# A helical minibinder against a DUF1214 protein

The target is a DUF1214 domain-containing protein from Altericroceibacterium endophyticum, possibly a single domain of it. Its site combines two proline-containing loops, charged and aromatic residues on strands, and a tryptophan in a helix.

Target sequence: MAQFLRPIATTLSSRIATGDHTSIDEAVPDDGDYIRTQNIYPGGAAAVFECRLSPALQPRSPNATLRLRSYDPQPYGSYMTLSLKQGAQQLWTAEYDPPGIGIRTAEVSPDISGVTDWSDLSLRCEFYLPDWQTPGGARNVYLYWLELEIPDRVPASLLMLL

Starting binder, 91 residues: NIIDEVQQFYRDYFAGFNTFKAATGLDPETAAKEFLRFLIVIEGGDAMIATLDKFIRELSAIETSDGAEAKRIRHQIRFLKDMKADIQELQ

Modelled complex:
Amino acid sequence: MAQFLRPIATTLSSRIATGDHTSIDEAVPDDGDYIRTQNIYPGGAAAVFECRLSPALQPRSPNATLRLRSYDPQPYGSYMTLSLKQGAQQLWTAEYDPPGIGIRTAEVSPDISGVTDWSDLSLRCEFYLPDWQTPGGARNVYLYWLELEIPDRVPASLLMLL
Amino acid sequence: NIIDEVQQFYRDYFAGFNTFKAATGLDPETAAKEFLRFLIVIEGGDAMIATLDKFIRELSAIETSDGAEAKRIRHQIRFLKDMKADIQELQ
């Protein structure tokens, strides 16, 4: 009954060594298929990946869950800025890092209250190392999977009342 | 100065981890687990958690209007929480 929005096109790929939206769009995560950044450096340019999401219908409530599965081979050091966009407009942004040791799945709660066109959503991921990191911190980071879950659609009968 | 203490703790951790990884030749994930297990043995898991909790508490008490400082504090707290979770899992 919930709707699941998945990557359907790559709209920006900067400093990405391997993969595109098809590497991370499965219904069930596949750790053998991934996006891998080029090396990212302390205080250096971020690696950026942006994808369009599959279209959805107006959800009946404002709850959203963005799930991501990622890996930092040098734990505790890299960060990711996540942005939900509609066209060129940023609707929500938050900072997230691939936490800890090993491949991890996390959930965050994007603010979807600003969405006016459920066929025009994109997700942007910026991977970076803060400038206070050690020089030996350069590494590639990995993104295995993204999924945005939103509630079931508003019933058609309620839309007629609008 | 708590920001400097946590920064030094971070540097010490990565210097040790990089030395351990080079000496053992282990793949990154295995090296990270084994190095943290090693630290748990020599320092004590409960003692490490107490230190991490102290750092998190002190960092969380800082009030700042400087955006760059606020971001650094946020990064340091995340680092400490992630390490604490891994210690709890491994011990």

None of these binders has been made or assayed, so every structure and outcome is computed. Each trial alters the incumbent, the best design so far. Changes always refer to binder residues.

## Helix 4 and the target's loops

Trial 1 is Pro28Val+Asp86Phe: predicted binding deteriorates sharply from the starting design. No reliable complex emerges. In the incumbent, Pro28 on helix 2 rests on target Pro73, while Asp86 on helix 4 hydrogen-bonds to target Tyr76 and the Ile101 backbone and forms a salt bridge with Arg104. A phenyl ring cannot supply those polar links, a plausible cause, though valine may contribute.

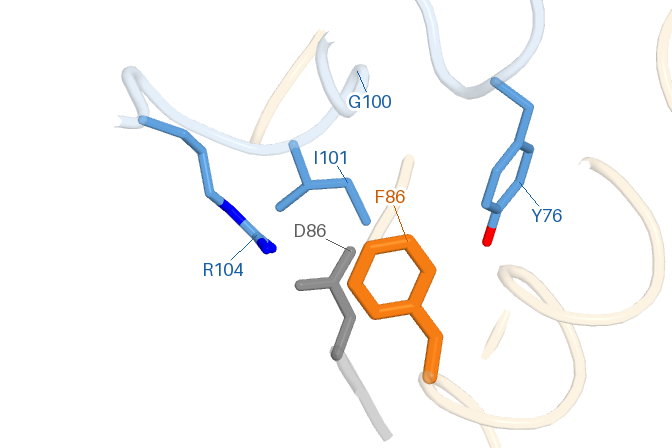
Binder change Asp86Phe, with the old side chain gray, the new one orange, and target Tyr76, Gly100, Ile101 and Arg104 blue. Only one of the repeated predictions is pictured each time, with dashes for its possible hydrogen bonds; the text goes by what most predictions agree on, which may be fewer bonds.

For His75Asn+Asp86His, trial 2, predicted binding is much lower. Again the binder's placement is uncertain. Its original His75, on helix 4, nestles among target Tyr79, Tyr128, Pro130 and Trp132 and hydrogen-bonds to Glu95. Asparagine offers no ring to these neighbours, and histidine at 86 lacks the negative charge that suits target Arg104. Either loss could matter.

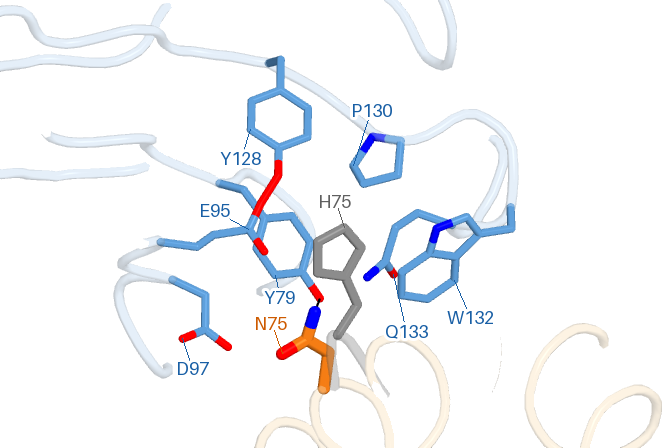
His75Asn beside target Tyr79, Glu95, Tyr128, Pro130 and Trp132.

If Asp82Asn is built in, as in trial 3, the target is predicted to find a tighter partner. Binder Asp82, on helix 4, lies against target Tyr76 but close to the like charge of Asp97. Asparagine keeps the packing and hydrogen-bonds to Asp97, so the gain probably comes from turning repulsion into attraction at nearly constant size. Asn82 is carried forward.

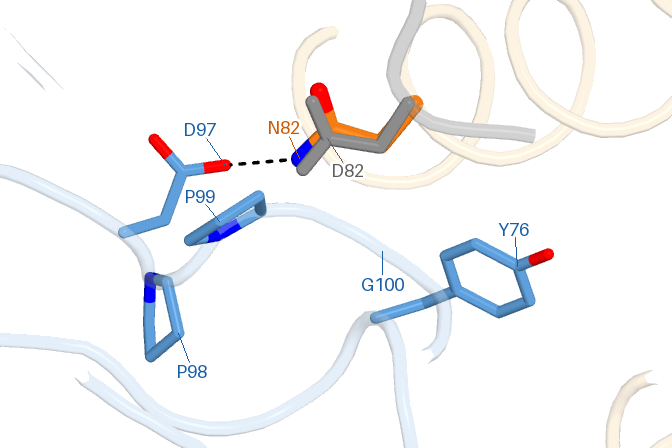
Asp82Asn beside target Tyr76, Asp97 and Pro98.

Given Ala32Ser+Asp86Glu in trial 4, modelled binding drops steeply. The complex is too uncertain to read. Serine puts a hydroxyl where helix 2's Ala32 meets nonpolar target Pro75 and Ile101. Glutamate preserves the charge at 86 but adds a methylene, which may misplace the carboxylate. The two effects cannot be separated.

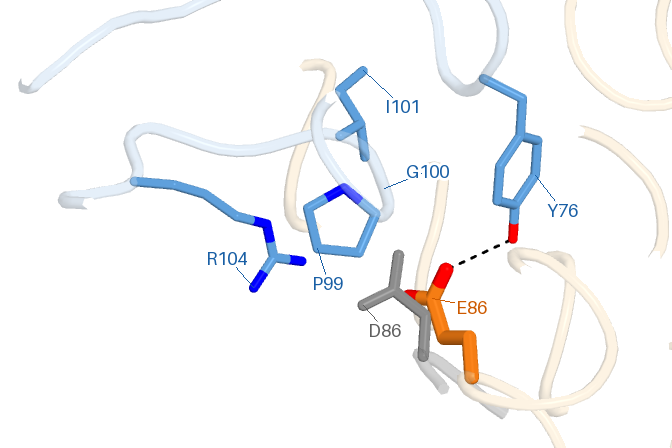
Asp86Glu beside target Tyr76, Gly100, Ile101 and Arg104.

## Helix 3 and the face of helix 2

In terms of predicted binding, trial 5's Ser60Glu is neither a gain nor a loss. Neither residue at this helix 3 position makes lasting contact with the target, which probably explains the indifference. The incumbent stays.

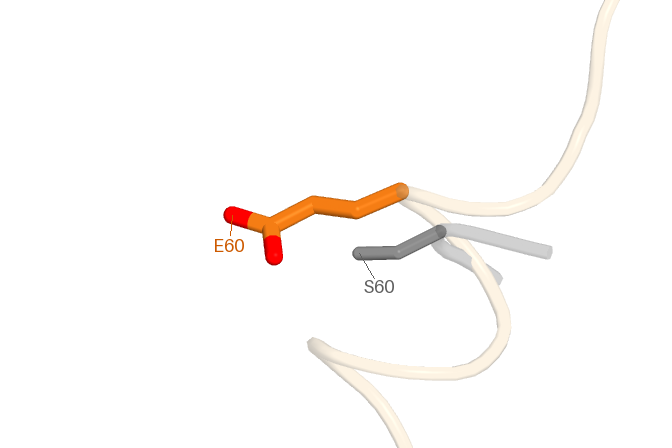
Ser60Glu, with no target residue near enough to draw.

Trial 6 is Phe14Leu+Ala32His: computed binding deteriorates against the incumbent. Leucine, on helix 1, preserves phenylalanine's packing on target Gln74 and Pro75. His32 keeps alanine's partners and also reaches target Tyr76 and the Gly100 backbone. However, binder Leu36 leaves target Ile101, and binder Asp86 loses its salt bridge to Arg104. The larger residue at 32 may gain its contacts by disturbing more useful ones.

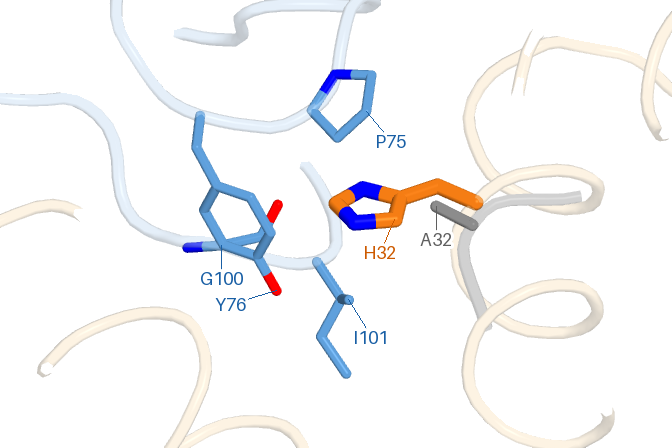
Ala32His beside target Pro75, Tyr76, Gly100 and Ile101.

## The target's strands and the edge of helix 2

For His75Tyr+Met83Trp, trial 7, predicted binding is far lower. No dependable arrangement is found. Both changes enlarge helix 4 side chains that already touch the target, His75 at Tyr79 and Trp132, and Met83 at Tyr76. Crowding is a reasonable guess, but this trial cannot locate it.

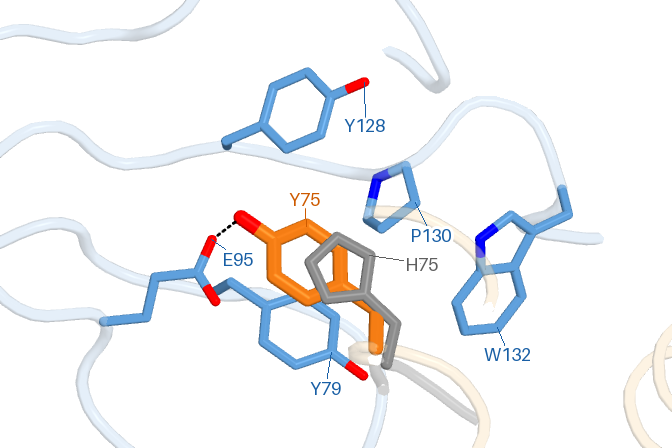
His75Tyr beside target Tyr79, Glu95, Pro130 and Trp132.

With Pro28Gly+Ala32Ile in trial 8, the target is expected to find a looser partner. Isoleucine touches the same target residues as alanine, Pro75 and Ile101, while glycine gives up proline's contact with Pro73. The neighbouring binder Glu29 loses hold of target Tyr71 and Gly102. Glycine's flexibility, isoleucine's bulk or both may unsettle this end of helix 2.

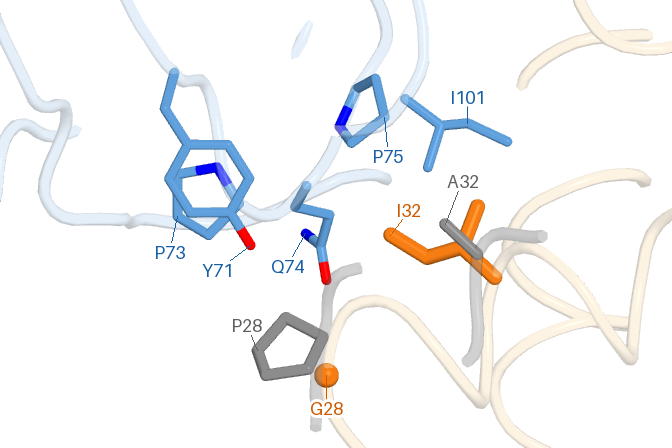
Ala32Ile+Pro28Gly beside target Tyr71, Pro73, Pro75 and Ile101.

Given His75Tyr+Arg78Tyr in trial 9, predicted binding stays level. Tyr75 retains histidine's hydrogen bonds to target Tyr79 and Glu95, though not its contact with Pro130. On the same helix, Tyr78 trades arginine's salt bridge with target Glu95 for a hydrogen bond and lies against Tyr79 and Asp97. Tyrosine can therefore fit at 75, which casts suspicion on Trp83 in trial 7, unless Tyr78 compensates here. Neither change is kept.

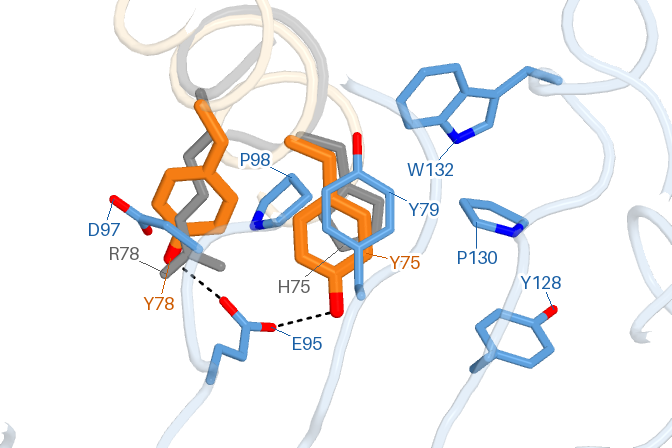
His75Tyr+Arg78Tyr beside target Tyr79, Glu95, Asp97 and Trp132.

In predicted binding, trial 10's Glu29Leu+Arg78Tyr is an improvement over the incumbent. Leu29 keeps the backbone hydrogen bond to target Tyr71 and now packs against that residue, where glutamate touched Gly102. Tyr78 again gives up the salt bridge and rests on target Tyr79 and Asp97. A nonpolar side chain beside an aromatic ring is an appealing explanation, but leucine is not tested alone. Both changes are carried forward.

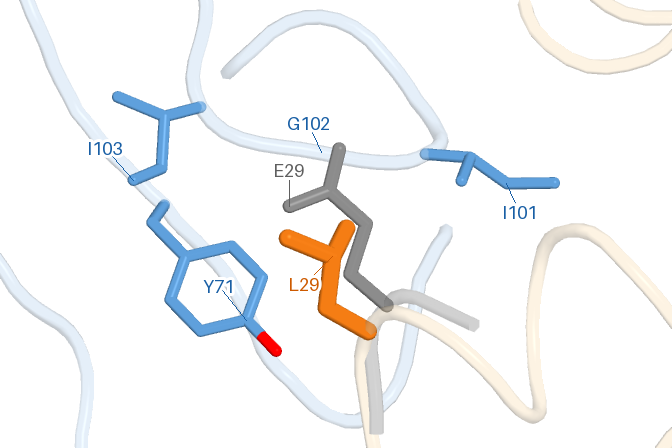
Glu29Leu beside target Tyr71, Ile101 and Gly102.

## Around target Trp132

Trial 11 is Arg11Phe: modelled binding holds steady. This helix 1 position shifts its contact from target Pro135 to Thr134. Binder Tyr10 and Phe14 also leave Pro135, while binder Asn82 gains a hydrogen bond to the backbone of target Pro98. The exchanges seem to cancel, and Arg11 stays.

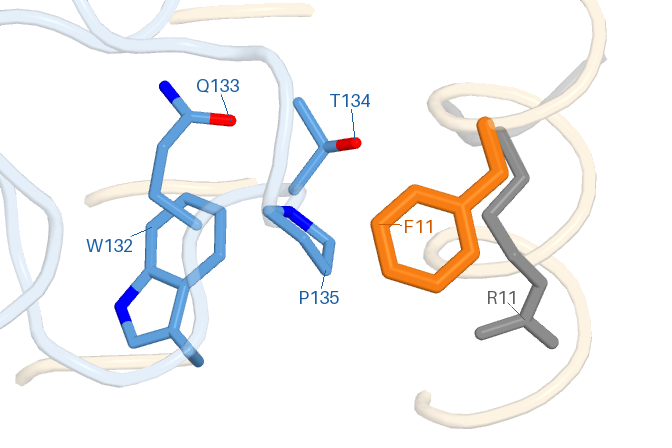
Arg11Phe beside target Trp132, Thr134 and Pro135.

For Arg72Asn+Glu89Phe, trial 12, expected binding is lower. Opposite ends of helix 4 lose their grip. Asn72 only grazes target Trp132, against which the longer arginine packs. Phe89 forfeits glutamate's salt bridge with target Arg104 and finds no stable replacement. Both losses are plausible causes.

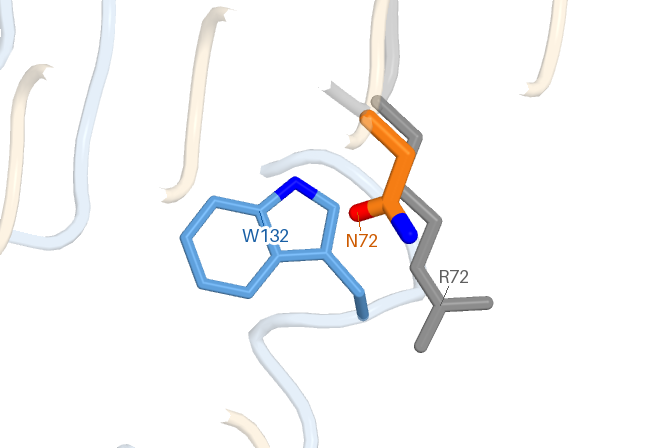
Arg72Asn beside target Trp132.

If Gln7Arg+Arg72Glu is introduced, as in trial 13, the target is predicted to find an essentially unchanged partner. Arg7, on helix 1, loses glutamine's hydrogen bond to the backbone of target Trp132 and scarcely meets that residue. Glu72 still packs on Trp132 despite the reversed charge, suggesting that reach matters more than charge at 72. The incumbent is retained.

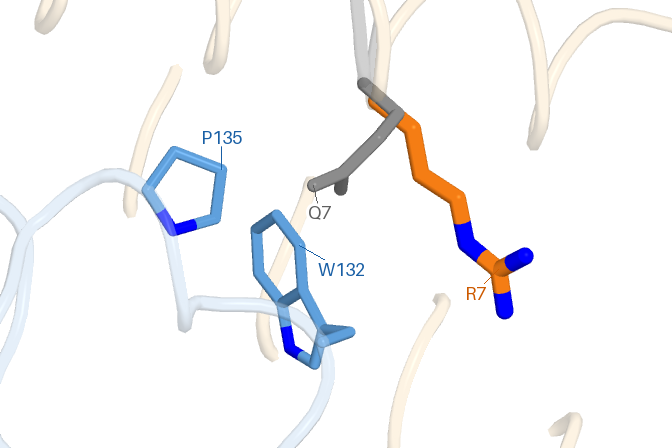
Gln7Arg beside target Trp132 and Pro135.

## The loop from target Gln74 to Tyr76

Given Phe14Gln+Tyr78Gln in trial 14, predicted binding rises greatly. Phe14 only packs, against target Gln74, Pro135 and Gly136, whereas Gln14 hydrogen-bonds to Gln74 and the Pro75 backbone and touches Gly137. Nearby, binder Tyr10 and Arg11 gain hydrogen bonds to target Arg139 and the Thr134 backbone, respectively. Gln78 keeps contact with target Asp97 but leaves Tyr79. The new polar network around helix 1 is the likelier source of the gain, although neither change is isolated. Both enter the incumbent.

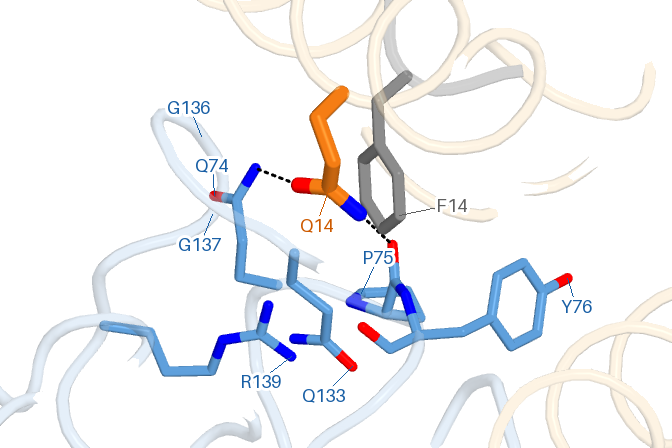
Phe14Gln beside target Gln74, Pro75, Gly137 and Arg139.

In terms of predicted binding, trial 15's Phe79Tyr+Asp86Glu is a long step backward. Tyr79, on binder helix 4, keeps phenylalanine's contact with target Tyr76 and adds Trp132. Glu86 still hydrogen-bonds to target Tyr76, but its backbone partner shifts from Ile101 to Gly100 and the Arg104 salt bridge disappears. Binder Gln14 and Arg11 also lose their hydrogen bonds to the target backbone. As in trial 4, the longer acid may fit poorly, though the added hydroxyl at 79 could share responsibility.

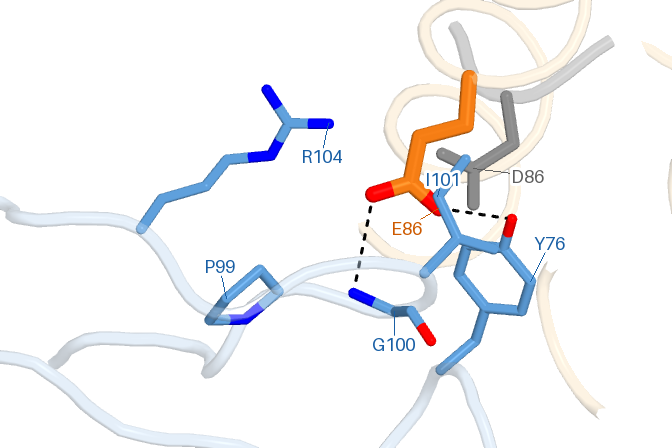
Asp86Glu beside target Tyr76, Gly100, Ile101 and Arg104.

## What the site asks of a binder

The best design comes from trial 14 and carries Phe14Gln+Glu29Leu+Arg78Gln+Asp82Asn. It is predicted to bind far better than the start, with a confidently modelled interface.

Final binder: NIIDEVQQFYRDYQAGFNTFKAATGLDPLTAAKEFLRFLIVIEGGDAMIATLDKFIRELSAIETSDGAEAKRIRHQIQFLKNMKADIQELQ

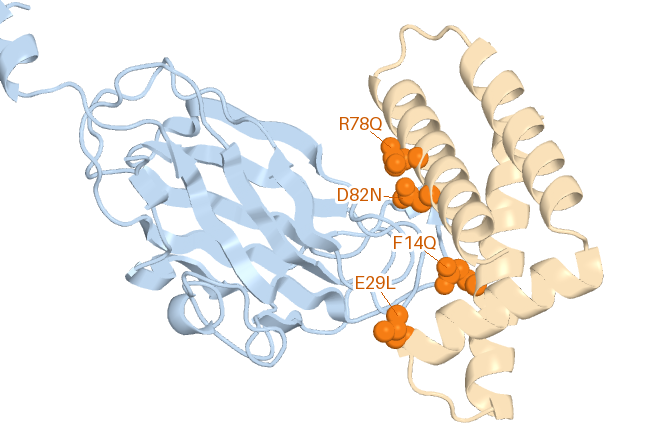
The final complex, with the target pale blue, the binder pale orange, and side chains that differ from the start as orange spheres.

On binder helix 4, the predictions favor a short acid at 86, linking target Tyr76, Ile101 and Arg104. Every replacement fares much worse, though always alongside another change. The best-supported single lesson is a neutral amide at 82, facing target Asp97. The best design also has a hydrogen-bonding ring at 75, glutamine at 78, and Phe79 and Met83 against target Tyr76. Side chains that reach target Trp132 from 72 and pair with Arg104 from 89 appear useful.

On helices 1 and 2, the predictions favor glutamine at 14 for the target's Gln74 loop, supported by binder Tyr10, along with proline at 28, leucine at 29 and a small nonpolar residue at 32. These preferences rest on paired changes. Positions 11 and 60 tolerate the substitutions tried.

The features to avoid, on these predictions, are a negative charge at 82, a longer or uncharged residue at 86, and probably extra bulk at 32 or 83.